Variants of a minibinder against elongation factor 1-beta

The binder covers a patch of beta strands on elongation factor 1-beta from Thermoprotei, where hydrophobic and positively charged side chains lie close together. The patch includes the strand nearest the target's C-terminus. All structures and changes in binding described here are computed, and none has been measured.

Target sequence: MVAMGRVVAIVRVLPEDVETPPERIIDAIKRSLPPETYEVLKTRVEPVAFGINAVYVWIAMPEDIEGGTSDLERRLTEAPGVSQIDVVSVSRLIE

Starting binder, 68 residues: GVLIEKVRDKDGRTVFKVSELDDDGEAYYVRVDGDNLEIYMSIDSPKPEVNKVFSPETVARIRALNAA

A model of the two together, with the target as the first chain:
Amino acid sequence: MVAMGRVVAIVRVLPEDVETPPERIIDAIKRSLPPETYEVLKTRVEPVAFGINAVYVWIAMPEDIEGGTSDLERRLTEAPGVSQIDVVSVSRLIE
Amino acid sequence: GVLIEKVRDKDGRTVFKVSELDDDGEAYYVRVDGDNLEIYMSIDSPKPEVNKVFSPETVARIRALNAA
């Protein structure tokens, strides 16, 4: 029997409208993810150019979830105000 | 919490990228060399950083991942 833990996906999110406050993007992301499966652990806002702010989110999910990050990526891409996402890394979580 | 990712350096050697969720500090890169952990501030750094101390749980997890 194999005990399964959680992993953390770090995702870079670019807003569709550069004038949308990053906090609204973060709220949209949290509302787009089923809380029984995904947990947002940390967010960071990073200025990248000319008023453009990337939002980095650390999202915990089951290590054994079917399809890996595919479902997460779909949900994030569908979140209101999100233009593009990029999964930066997936790491094991030690709690 | 602590995040551990198994990665490869440019020479193909196994390195563990270790960071802490509650700390905005830099990630550490750890290579297992027998009973020793070599700790670097970047994946291709020529010199290990000798001042970092990880918890026993983190060390044990790195060793378990290295053995797998």

Every substitution is made in the binder. Each variant is built from the best design so far, called the parent, and is compared with it.

1. How should Ile4Tyr rank against the parent in binding the target? It is predicted to rank below. Ile4, in the binder's first strand, makes a backbone-to-backbone hydrogen bond with target Arg92 and rests against target Ile94. With tyrosine, the binder cannot be placed reliably on the target. The large ring probably fits poorly where the two strands pair.

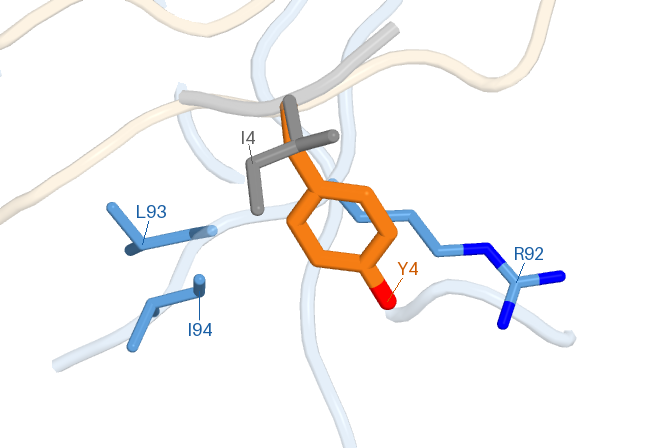
Ile4Tyr is shown with the old side chain in gray, the new one in orange, and target Arg92, Leu93 and Ile94 in blue. These views use one predicted model apiece and draw its polar contacts as dashes; the discussion ignores those that don't recur across predictions.

2. Is Glu5Phe a gain or a loss for binding? Seemingly a loss, by prediction. Binder Glu5, next along the strand, lies against target Ser91, while the variant has no dependable bound structure. A rigid aromatic ring may suit this small polar neighbour less well than a flexible glutamate does.

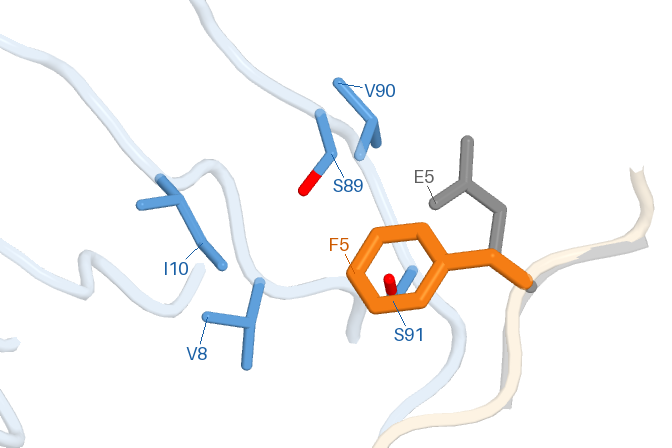
Glu5Phe is laid onto the parent's pose near target Val8, Ile10 and Ser89 to Ser91.

3. How does Asp24Gly affect complex formation? Complex formation is predicted to be disfavoured. From a binder loop, Asp24 forms salt bridges with target Lys42 and Arg44. Glycine has no charge to offer this basic pair and may also loosen the loop, either of which could explain why the variant's placement becomes uncertain.

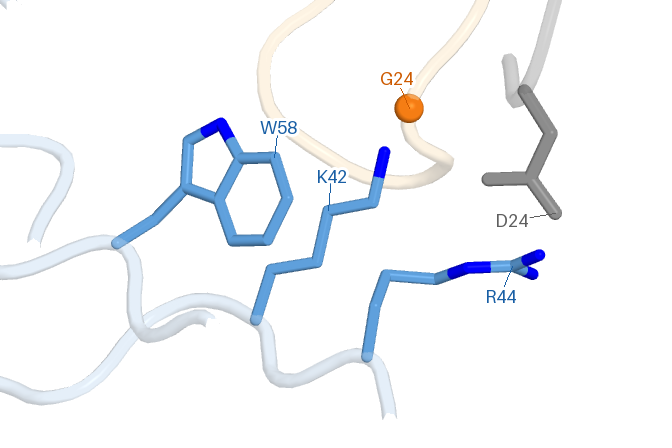
Asp24Gly is overlaid on the parent's pose beside target Lys42, Arg44 and Trp58.

4. What does Val2Asn do to the strength of the complex? It is expected to weaken it. The backbone of binder Val2 hydrogen-bonds to that of target Ile94. Asparagine could in principle do the same, yet no trustworthy pose emerges. It favours strands less than beta-branched valine does, so this end of the pairing may fray.

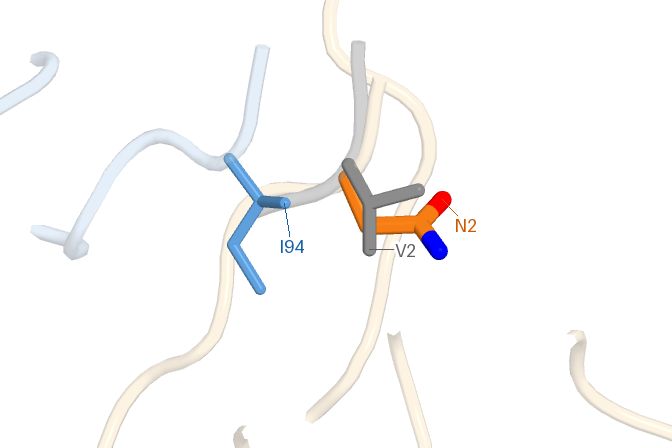
Val2Asn is superimposed on the parent's pose next to target Ile94.

5. Where does Arg13Asn rank relative to the parent? The two are about level in predicted binding. Position 13 lies in the binder's second strand, and neither side chain keeps a lasting contact with the target, which probably explains the indifference. The substitution is not carried forward.

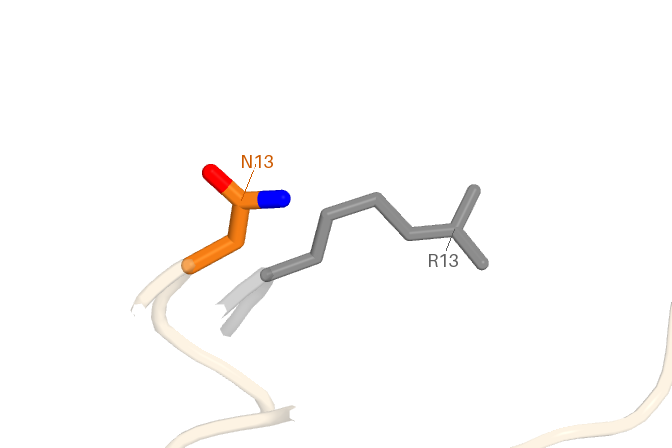
Arg13Asn is shown with no target residue near enough to draw.

6. Do Glu20Pro and Asp24Thr together amount to a gain or a loss? The prediction points to a loss, with no well-defined complex. Binder Glu20, in the second strand, has no regular partner on the target, but proline could distort the backbone there. Threonine at 24 lacks the charge needed for the salt bridges to target Lys42 and Arg44. Either substitution, or both, could be responsible.

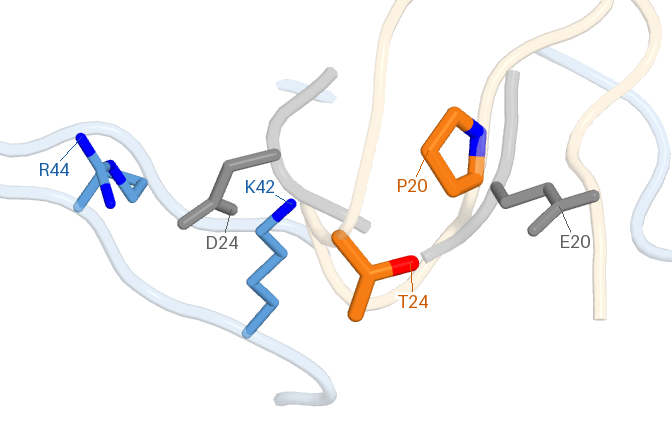
Glu20Pro and Asp24Thr are laid onto the parent's pose with target Lys42 and Arg44.

7. What outcome does Leu3Trp have for complex formation? Formation is computed to be less favourable. Leu3, in the binder's first strand, nestles against target Val8 and Leu93. Tryptophan is hydrophobic too, but the variant finds no convincing position, which suggests that size and shape matter on this patch.

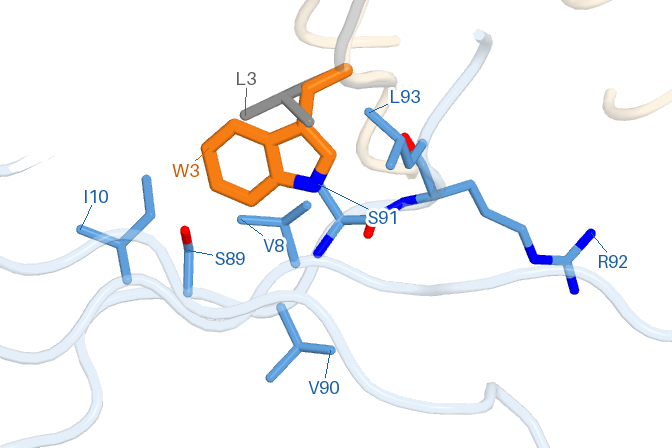
Leu3Trp is overlaid on the parent's pose near target Val8, Ile10 and Ser89 to Leu93.

8. How does Leu21Ala change the strength of the complex? It weakens the modelled complex. Binder Leu21 reaches from a loop to target Leu41 and Trp58, and makes a backbone hydrogen bond to target Lys42. With alanine the binding arrangement is unresolved. A lone methyl group is probably too short to cover the two hydrophobic residues.

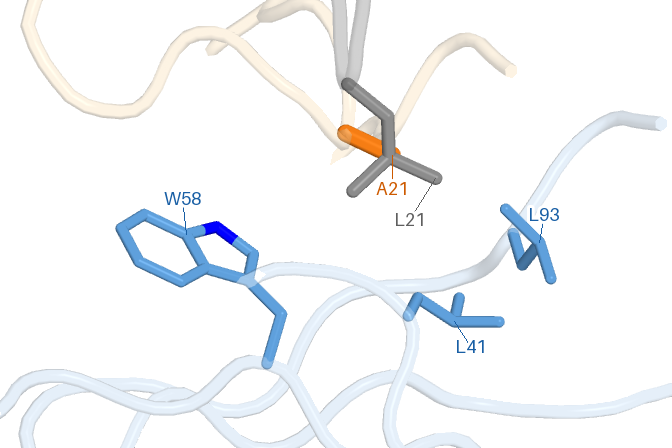
Leu21Ala is set on the parent's pose beside target Leu41, Trp58 and Leu93.

9. How should Ile4Leu be ranked against the parent? Above it, in predicted binding. Leucine keeps both the backbone hydrogen bond to target Arg92 and the contact with target Ile94, and binder Val2 and Thr58 now also close in on that isoleucine. Moving the side chain's branch point, without adding tyrosine's bulk, may let the binder's strand and helix settle more snugly. This variant becomes the parent.

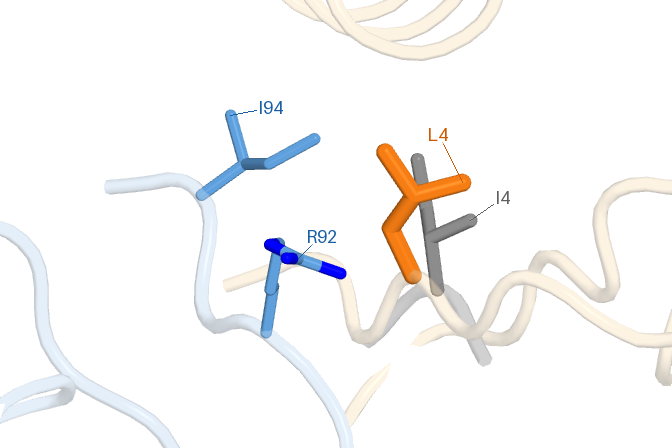
Ile4Leu is shown with target Arg92 and Ile94.

10. With binder Leu4 in place, is Leu3Trp a gain or a loss? It is predicted to be a large loss. In the parent, Leu3 still lies against target Val8 and Leu93, and tryptophan again leaves the pose in doubt. The change next door apparently makes no room for an indole ring.

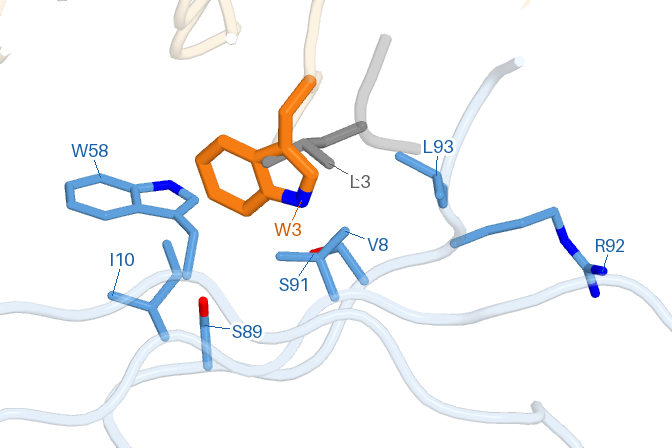
Leu3Trp appears among target residues including Val8, Ile10, Trp58 and Leu93.

11. What effect does Arg61Gln have on complex formation? Formation is predicted to be strongly favoured. Arg61, on the binder's helix, touches target Ile94 and forms a salt bridge with target Glu63, but it also holds a positive charge close to target Arg92. Glutamine keeps the Ile94 contact and hydrogen-bonds to Arg92. Trading repulsion for a hydrogen bond seems to outweigh the lost salt bridge. The parent now carries Leu4 and Gln61.

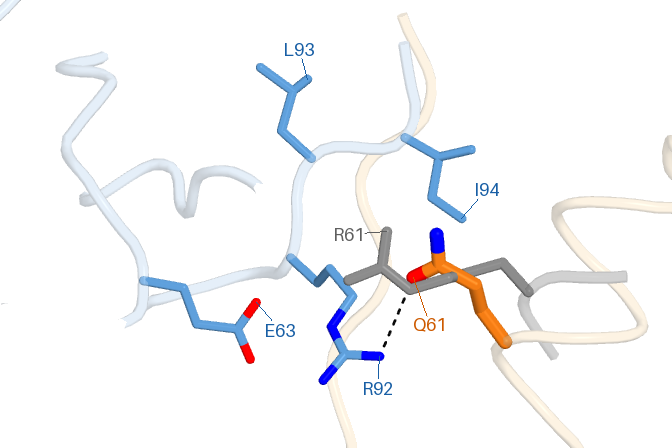
Arg61Gln is shown with target Glu63, Arg92, Leu93 and Ile94.

12. What do Glu5Asp and Glu57Gly together do to the strength of the complex? They are expected to weaken it greatly. Binder Asp5 still meets target Ser91, but Gly57 gives up the contact that glutamate makes with target Ile94. Elsewhere, binder Leu21 parts from target Leu41, and binder Gln61 loses its hydrogen bond to target Arg92. Glycine may destabilise the helix and aspartate the strand, though their effects cannot be separated here.

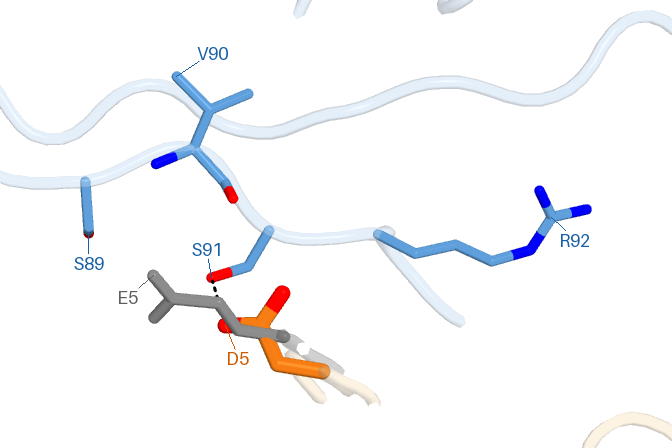
Glu5Asp is shown beside target Ser89, Val90, Ser91 and Arg92.

13. Where does a variant with Gly1Ser and Val2Thr rank? Its computed binding places it above the parent. Like valine, binder Thr2 is beta-branched, pairs with the backbone of target Ile94 and leans on that residue. Binder Ser1 only grazes target Leu93 and Ile94, as glycine does, and now brushes target Glu95 too. These small differences do not clearly explain the gain. Both substitutions pass into the parent.

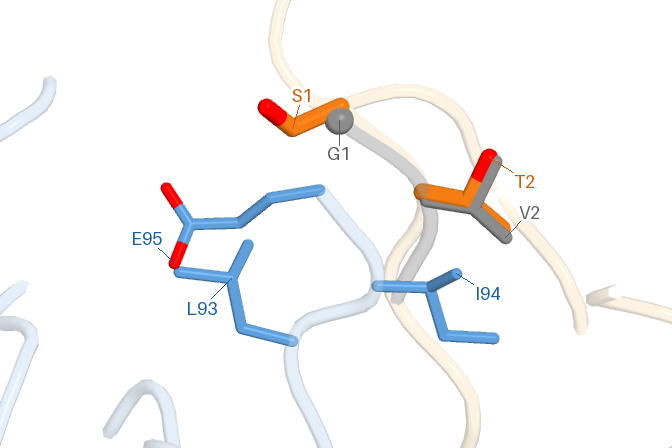
Gly1Ser and Val2Thr are shown with target Leu93, Ile94 and Glu95.

14. Is Thr2Tyr combined with Glu5Met a gain or a loss? A heavy loss is predicted. Binder Tyr2 retains the backbone hydrogen bond to target Ile94 but loses the packing against it. Binder Met5 merely skims target Ser89, Val90 and Ser91, whereas glutamate sits against Ser91. The hydrogen bond from binder Gln61 to target Arg92 also disappears. The first strand probably seats less well, but neither substitution can be blamed alone.

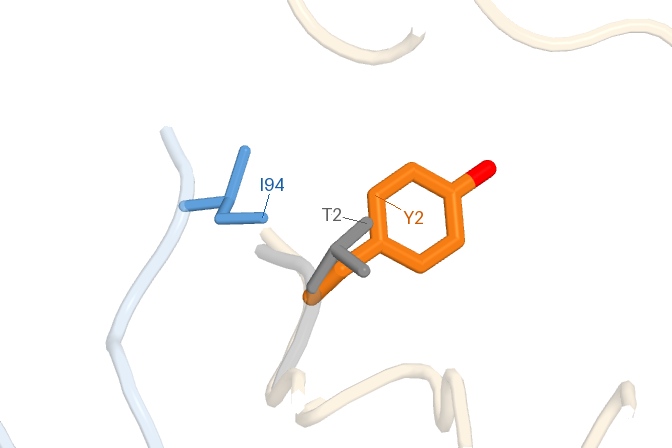
Thr2Tyr is shown next to target Ile94.

15. How does Gln61Arg bear on complex formation? It is predicted to disfavour it. Arginine still touches target Ile94, but the hydrogen bond to target Arg92 gives way to two neighbouring positive charges. This reversal supports the inference that charge repulsion is costly at binder position 61, and the parent keeps glutamine.

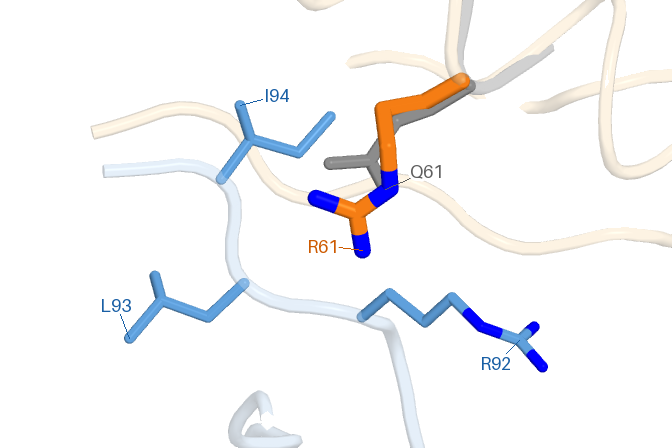
Gln61Arg is shown with target Arg92, Leu93 and Ile94.

16. What does Thr2Val do to the strength of the complex? Nothing notable, according to the prediction. Both residues make the same backbone hydrogen bond and packing contact with target Ile94, so their shared branched shape seems to matter more than the hydroxyl group. Because this variant retains binder Ser1, it suggests that the serine accounts for much of the gain in variant 13. The parent keeps Thr2.

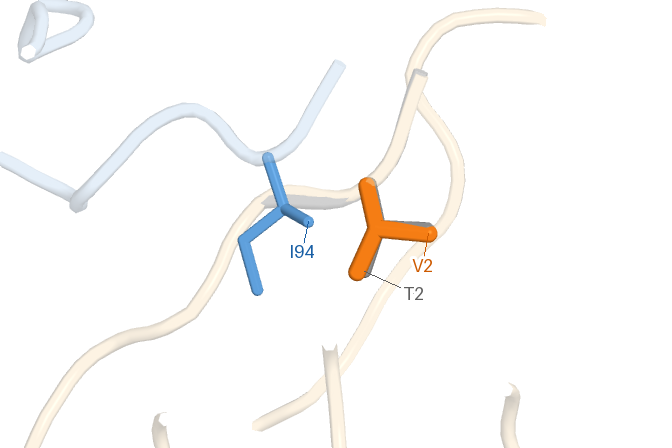
Thr2Val is shown beside target Ile94.

17. How should Leu4Gln rank against the parent? Far below it, in predicted binding. Binder Leu4 pairs with the backbone of target Arg92 and presses against target Ile94, whereas the glutamine variant yields no reliable complex. A polar amide is probably a poor replacement in this hydrophobic cluster.

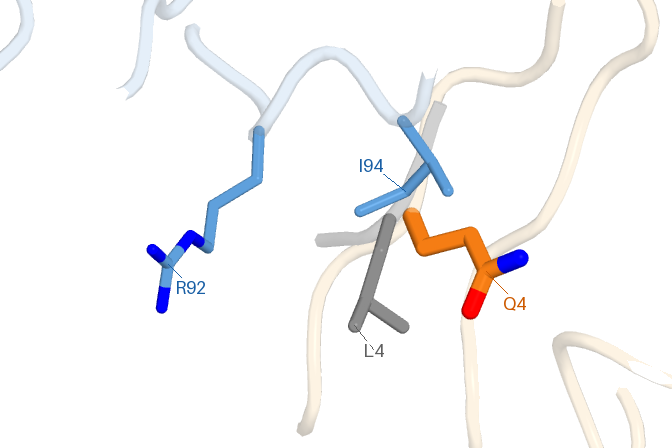
Leu4Gln is shown with target Arg92 and Ile94.

The best design overall is variant 13, which carries Gly1Ser, Val2Thr, Ile4Leu and Arg61Gln. It is predicted to bind far better than the starting design, and its interface is modelled with confidence.

Final sequence: STLLEKVRDKDGRTVFKVSELDDDGEAYYVRVDGDNLEIYMSIDSPKPEVNKVFSPETVAQIRALNAA

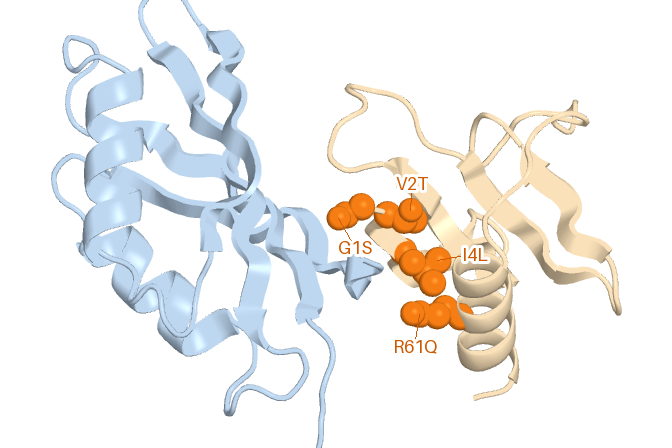
The whole final complex is shown with the target in pale blue, the binder in pale orange, and the side chains that differ from the start as orange spheres.

Against this target, the predictions favour a binder strand whose positions 2 and 4 pair with the backbone of target Ile94 and Arg92, respectively. Along that strand they prefer a small beta-branched residue, threonine or valine, at 2, leucine at 3 against target Val8 and Leu93, and leucine at 4 against target Ile94. Glutamate at 5 is not bettered, and serine at 1 appears helpful for reasons that remain unclear.

Beyond the strand, they favour a loop with hydrophobic Leu21 over target Leu41 and Trp58, and acidic Asp24 facing target Lys42 and Arg44. On the binder's helix, neutral Gln61 suits target Arg92. Binder Glu57 and Thr58 help enclose target Ile94, and binder Leu65 lies against target Arg92, although none of these three is tested alone.

The predictions argue against aromatic rings at binder positions 3 to 5, asparagine at 2, glutamine at 4, trimming back the side chains at 21 or 24, and a positive charge at 61 beside target Arg92.